Researcher: The target is a ketosteroid isomerase-like protein from Bacteroidota.

Target sequence: MKKIALSVLVLYISLSGFAQNFTKDENAIKQLIEDYKVSINKADTILGVKVWADIPEVSFIHPRGHEKGWNGVKDNFYGMFRERFKTRDLKSSNETINVYNNVAWVEFYWVYDATFADGTAMQSKGRETQILKKINNNWRIVHVHYSGMPKTGEKEGF

Starting minibinder: RRRSDDDDSDDADYTAAELFLRYQRAHQNGDEAKLERVKRQQPFFYARQRAIIAASGGSSSSPAARDARAQLKSFRIQMDMYHFFNG

Modeller: Every structure and outcome here is a computed prediction, with no experimental confirmation.

Researcher: What happens on swapping binder phenylalanine 84 to proline?

Modeller: Phe84 is in helix 3, with no assignable contacts because the starting design, our reference, has no reliable placement on the target. The mutant ranks lower and is also unplaced. Proline may disrupt the helix.

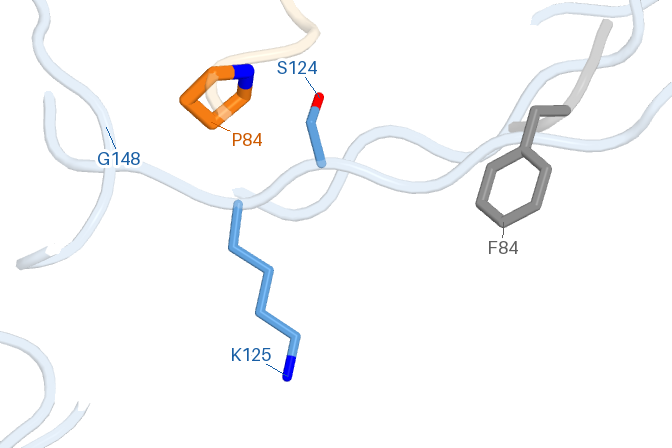
Phenylalanine 84 to proline, with the old binder overlaid on the new pose, the old side chain gray, the new one orange, and target Ser124, Lys125 and Gly148 blue. Dashes in these pictures mark polar contacts in a single prediction; the text follows the consensus of the predictions, so the two can differ.

Researcher: And aspartate 5 to asparagine?

Modeller: Binder Asp5 lies in a loop, with no known partner. The ranking is essentially unchanged. Removing this charge leaves the pose uncertain, and the swap is dropped.

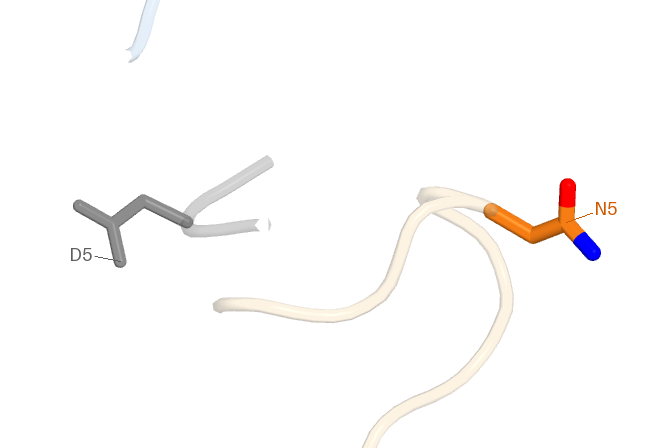
Aspartate 5 to asparagine, with the old binder overlaid on the new pose and no target residue near enough to draw.

Researcher: What about phenylalanine 85 to alanine?

Modeller: Binder Phe85, in helix 3, also lacks assignable contacts. Predicted affinity decreases. Losing a large hydrophobic side chain may matter, but neither design has a dependable pose to show why.

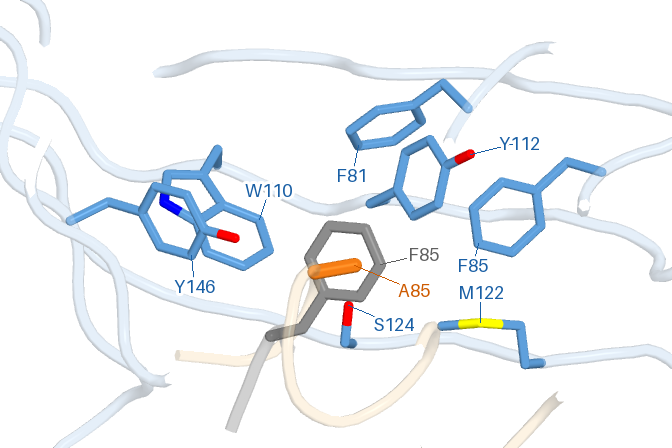
Phenylalanine 85 to alanine, among target residues including Phe81, Trp110, Tyr112 and Tyr146.

Researcher: How does leucine 21 to asparagine fare?

Modeller: Binder Leu21 is in helix 1, with no known partner. The mutant ranks far higher and becomes the reference. It has a defined pose, with helices 1 and 3 against the target. Asn21 only grazes target Thr120 and Ala121, so its contacts don't explain the gain. Perhaps removing leucine disfavors competing arrangements.

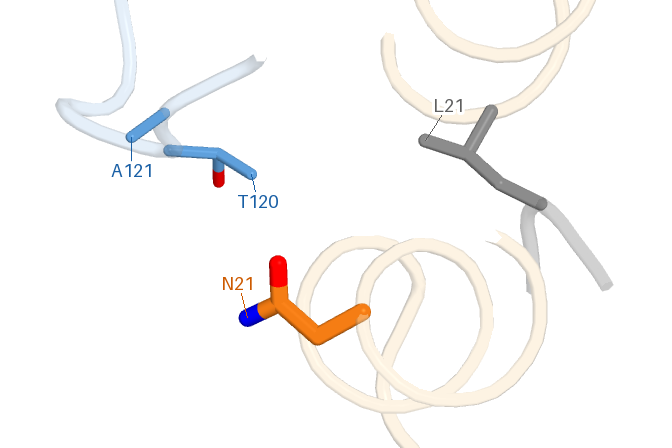
Leucine 21 to asparagine near target Thr120 and Ala121, with the old binder overlaid on the new pose.

Researcher: What about glutamine 24 to tyrosine, aspartate 80 to glutamate and phenylalanine 84 to valine together?

Modeller: In binder helix 1, Gln24 hydrogen-bonds to the backbone of target Ala121 and Gln123. In helix 3, Asp80 forms a salt bridge with target Arg64, while Phe84 rests against target His62, Arg64, Phe77 and Met80. The modelled interface deteriorates. Tyr24 leans on target Met122 and keeps only the Gln123 bond, and Glu80 loses the bridge. Val84 gains a backbone hydrogen bond to target Tyr146 but misses His62 and Phe77, probably being too short. Any of these losses could contribute.

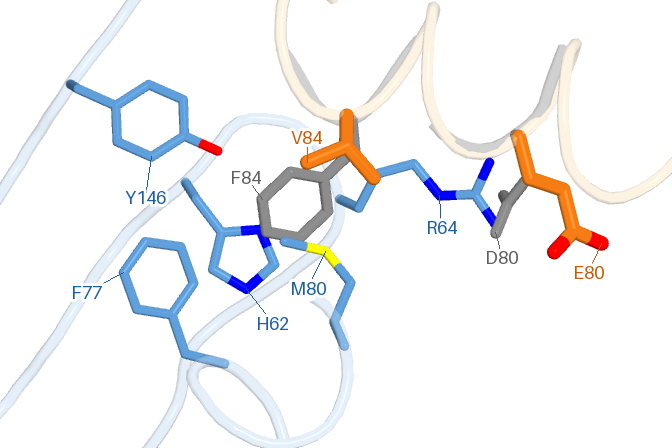
Phenylalanine 84 to valine and aspartate 80 to glutamate, with target His62, Arg64, Phe77, Met80 and Tyr146.

Researcher: And phenylalanine 85 to arginine?

Modeller: The binder's ring nestles among target Phe81, Phe85, Trp110, Tyr112, Met122, Ser124 and Tyr146. Predicted affinity decreases sharply, and the binder can no longer be placed reliably. This largely aromatic pocket probably cannot compensate for burying a charge.

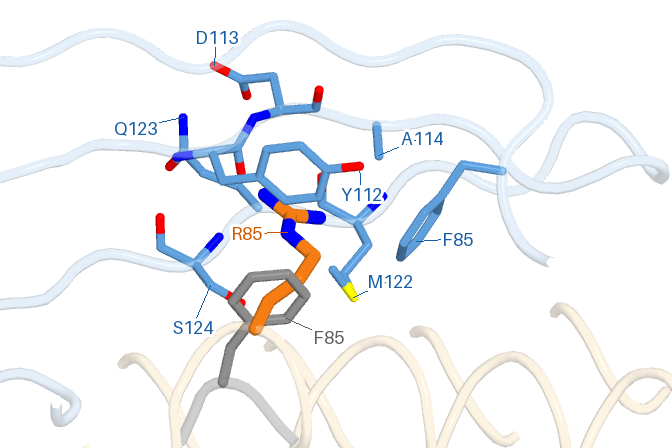
Phenylalanine 85 to arginine, overlaid on the earlier pose, near target residues including Phe85, Tyr112 and Met122.

Researcher: What comes of alanine 17 to valine, glutamate 32 to tyrosine and phenylalanine 84 to lysine?

Modeller: Binder Ala17, in helix 1, touches target Thr120, and Glu32, in helix 2, has no lasting partner. Phe84 meets target His62, Arg64, Phe77 and Met80. This mutant ranks lower. Val17 still touches Thr120, Tyr32 bonds to the backbone of target Lys151, and the Lys84 backbone bonds to target Tyr146. Like valine, however, lysine misses His62 and Phe77. That points to the lost ring, though the swap is not isolated.

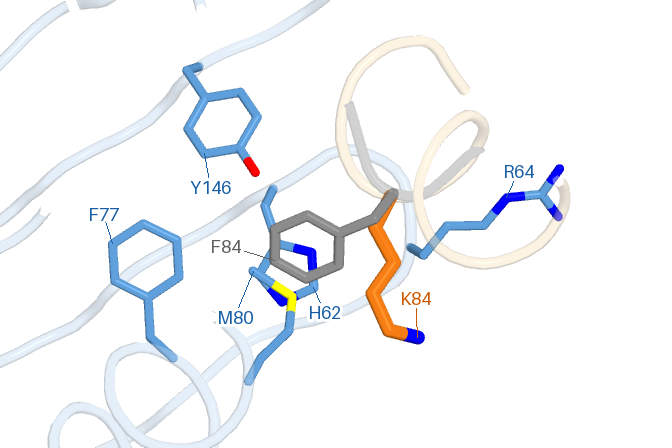
Phenylalanine 84 to lysine, with target His62, Arg64, Phe77, Met80 and Tyr146.

Researcher: How about phenylalanine 20 to methionine?

Modeller: From binder helix 1, Phe20 lies against target Phe116, Thr120 and Met122. The modelled interface deteriorates. Met20 merely brushes Thr120 and Met122, and binder Gln78 loses its hydrogen bond to Thr120. A flexible chain probably fills this space less well than a broad, rigid ring.

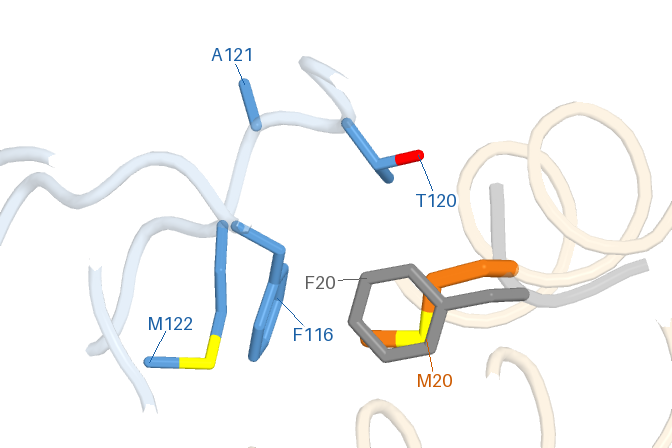
Phenylalanine 20 to methionine, with target Phe116, Thr120, Ala121 and Met122.

Researcher: And glutamine 78 to glutamate?

Modeller: Binder Gln78, in helix 3, contacts target Phe116 and Thr120 and hydrogen-bonds to Asp118 and Thr120. The mutant ranks far lower, with no trustworthy pose. Glutamate has nearly the same shape but lacks the amide's hydrogen-bond donor, and its charge probably repels Asp118.

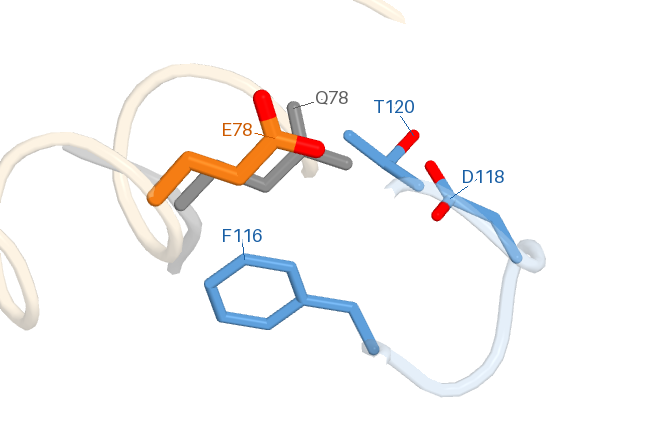
Glutamine 78 to glutamate, with target Phe116, Asp118 and Thr120.

Researcher: What about phenylalanine 84 to tryptophan, phenylalanine 85 to tyrosine and glycine 87 to lysine?

Modeller: Binder Phe84 occupies the patch around target His62 and Phe77, binder Phe85 fills the aromatic pocket, and Gly87, in the terminal loop, skims target Pro63. There is a large decrease in predicted affinity. Trp84 loses Phe77, Tyr85 loses target Phe85, and Lys87 finds no stable partner. Binder Asn86 also loses its hydrogen bond to target Ser124, although Asp80 gains a salt bridge to target Arg84. The larger, more polar rings may fit poorly, but the effects cannot be separated.

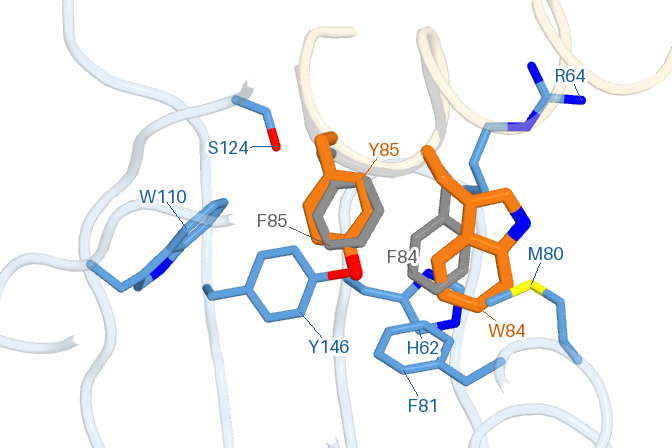
Phenylalanine 85 to tyrosine and phenylalanine 84 to tryptophan, among target residues including His62, Met80, Phe81 and Trp110.

Researcher: What follows from asparagine 21 to tryptophan, methionine 81 to phenylalanine and tyrosine 82 to phenylalanine?

Modeller: Binder Asn21 lightly touches target Thr120 and Ala121. In helix 3, Met81 sits among target Met80, Arg84, Phe85 and Phe116, and Tyr82 meets target Met122. The modelled interface deteriorates severely, leaving no reliable placement. Added bulk at 21 or 81 may crowd the interface, but no single swap can be blamed.

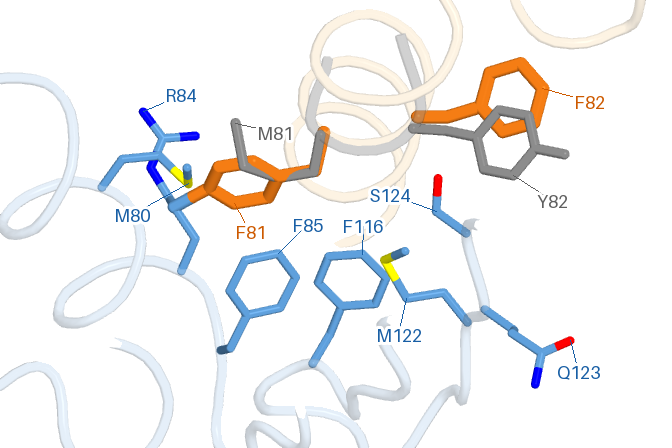
Methionine 81 to phenylalanine and tyrosine 82 to phenylalanine, near target residues including Met80, Arg84, Phe116 and Met122.

Researcher: And histidine 83 to glutamine?

Modeller: Binder His83, in helix 3, rests on target Arg64. Predicted affinity holds about level, and the reference stays. Gln83 only brushes target Pro63 and Arg64, suggesting that the histidine contact contributes little.

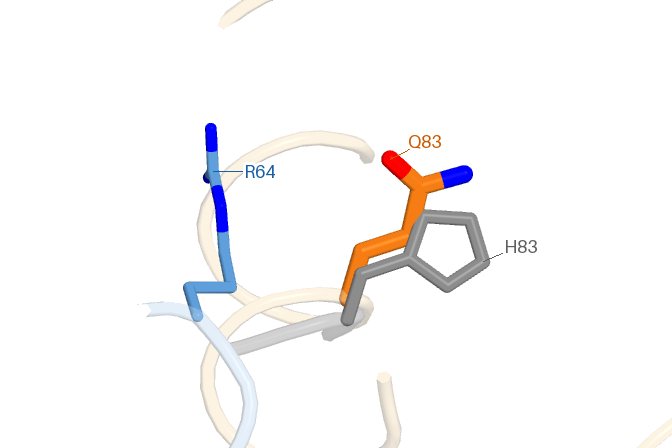
Histidine 83 to glutamine, beside target Arg64.

Researcher: What does serine 61 to glycine do?

Modeller: Ser61 is in a binder loop without persistent target contact. The mutant ranks about the same and is not kept. Gly61 has no partner either, so extra flexibility here seems unimportant.

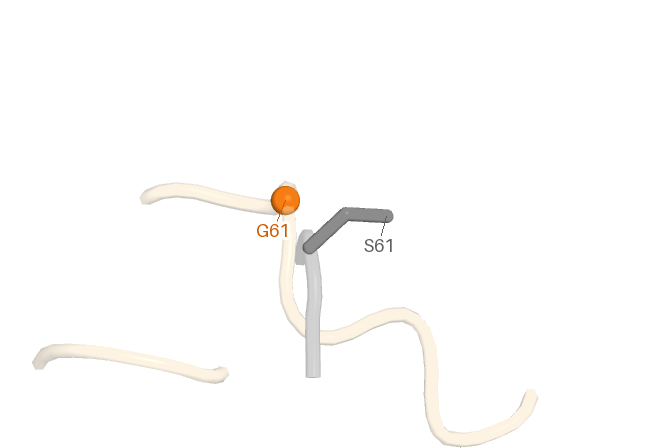
Serine 61 to glycine, with no target residue near enough to draw.

Researcher: What about arginine 2 to proline, alanine 17 to serine and asparagine 86 to histidine?

Modeller: Binder Arg2 is a loop residue with no regular partner, Ala17 touches target Thr120, and Asn86, in helix 3, hydrogen-bonds to target Ser124. The modelled interface improves, making this mutant the reference. Pro2 stays unengaged, Ser17 adds a hydrogen bond to Thr120, and His86 both bonds to Ser124 and lies against it. Binder Asp80 gains a bridge to target Arg84, and binder Met81 reaches target Phe81. Binder Phe84 gains target Phe60 and loses Arg64, while binder Phe85 loses target Phe85. The swaps at 17 and 86 may seat the helices better, though neither is isolated.

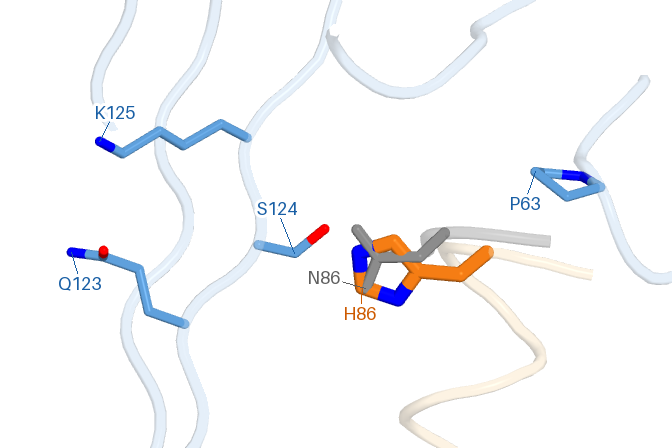
Asparagine 86 to histidine, with target Pro63, Gln123, Ser124 and Lys125.

Researcher: And aspartate 11 to asparagine, serine 17 to alanine and histidine 86 to asparagine?

Modeller: Binder Asp11 is in a loop with no lasting contact, while Ser17 and His86 engage target Thr120 and Ser124, respectively. Predicted affinity decreases. Ala17 loses the hydrogen bond, and Asn86 keeps its bond without the packing. The bridge to target Arg84 goes, as do the contacts of binder Met81 with target Phe81 and binder His83 with target Arg64. Since Pro2 remains, the earlier gain probably owes more to Ser17, His86 or both, though the swap at 11 clouds the comparison.

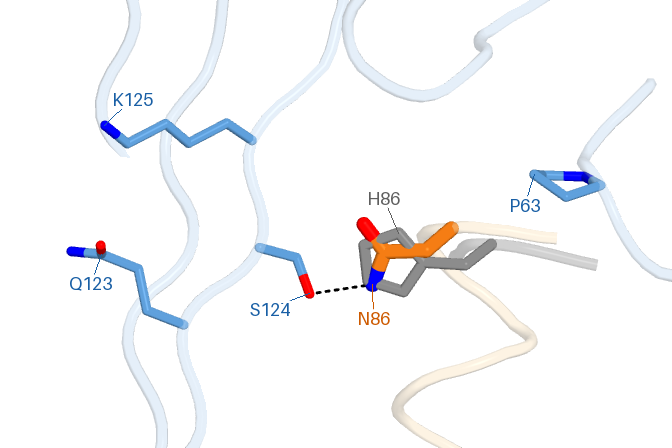
Histidine 86 to asparagine, with target Pro63, Gln123, Ser124 and Lys125.

Researcher: How do histidine 27 to glutamine, glutamine 28 to glycine and aspartate 80 to proline fare?

Modeller: In binder helix 1, His27 grazes target Lys151 and Gln28 bonds to the backbone of target Gln123. Asp80 forms salt bridges with target Arg64 and Arg84, and its backbone bonds to Arg64. The mutant ranks far lower, and its pose is uncertain. Proline and glycine cannot make those side-chain bonds and may destabilize both helices.

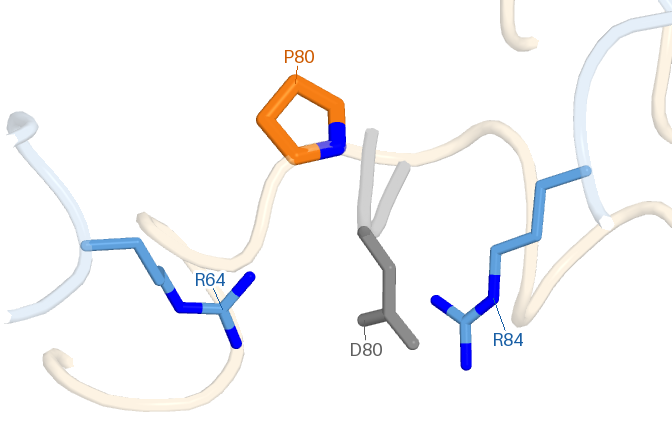
Aspartate 80 to proline, overlaid on the earlier pose, with target Arg64 and Arg84.

Researcher: Which design is best overall?

Modeller: The one carrying leucine 21 to asparagine, arginine 2 to proline, alanine 17 to serine and asparagine 86 to histidine. It ranks far higher than the start and has a confidently predicted interface.

Its sequence: RPRSDDDDSDDADYTASELFNRYQRAHQNGDEAKLERVKRQQPFFYARQRAIIAASGGSSSSPAARDARAQLKSFRIQMDMYHFFHG

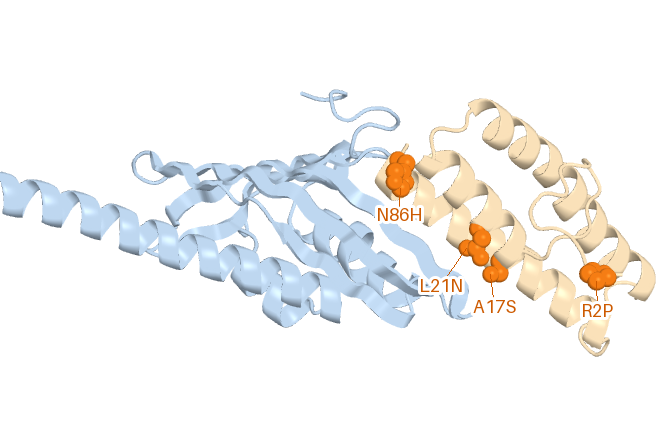
The whole final complex, with the target pale blue, the binder pale orange and side chains that differ from the start as orange spheres.

Researcher: So what does this target want from a binder?

Modeller: The predictions favor a hydrophobic center on binder helix 3, with Phe85 in the pocket around target Trp110, Tyr112 and Tyr146, Phe84 against target His62 and Phe77, and Met81 alongside. Helix 1 adds the Phe20 ring against target Phe116 and Met122.

Around that center they favor matched polar groups: a neutral amide at binder 78 for target Asp118 and Thr120, aspartate at 80 for the target's arginines, and glutamines at 24 and 28 for its strand backbone. Ser17 and His86 are favored together, and asparagine is strongly preferred to leucine at 21 despite little direct contact.

They argue against arginine at 85, glutamate at 78, methionine at 20 and proline in helix 3. Less certainly, because the evidence comes from combined swaps, they also disfavor shrinking Phe84 or adding bulk to the hydrophobic center.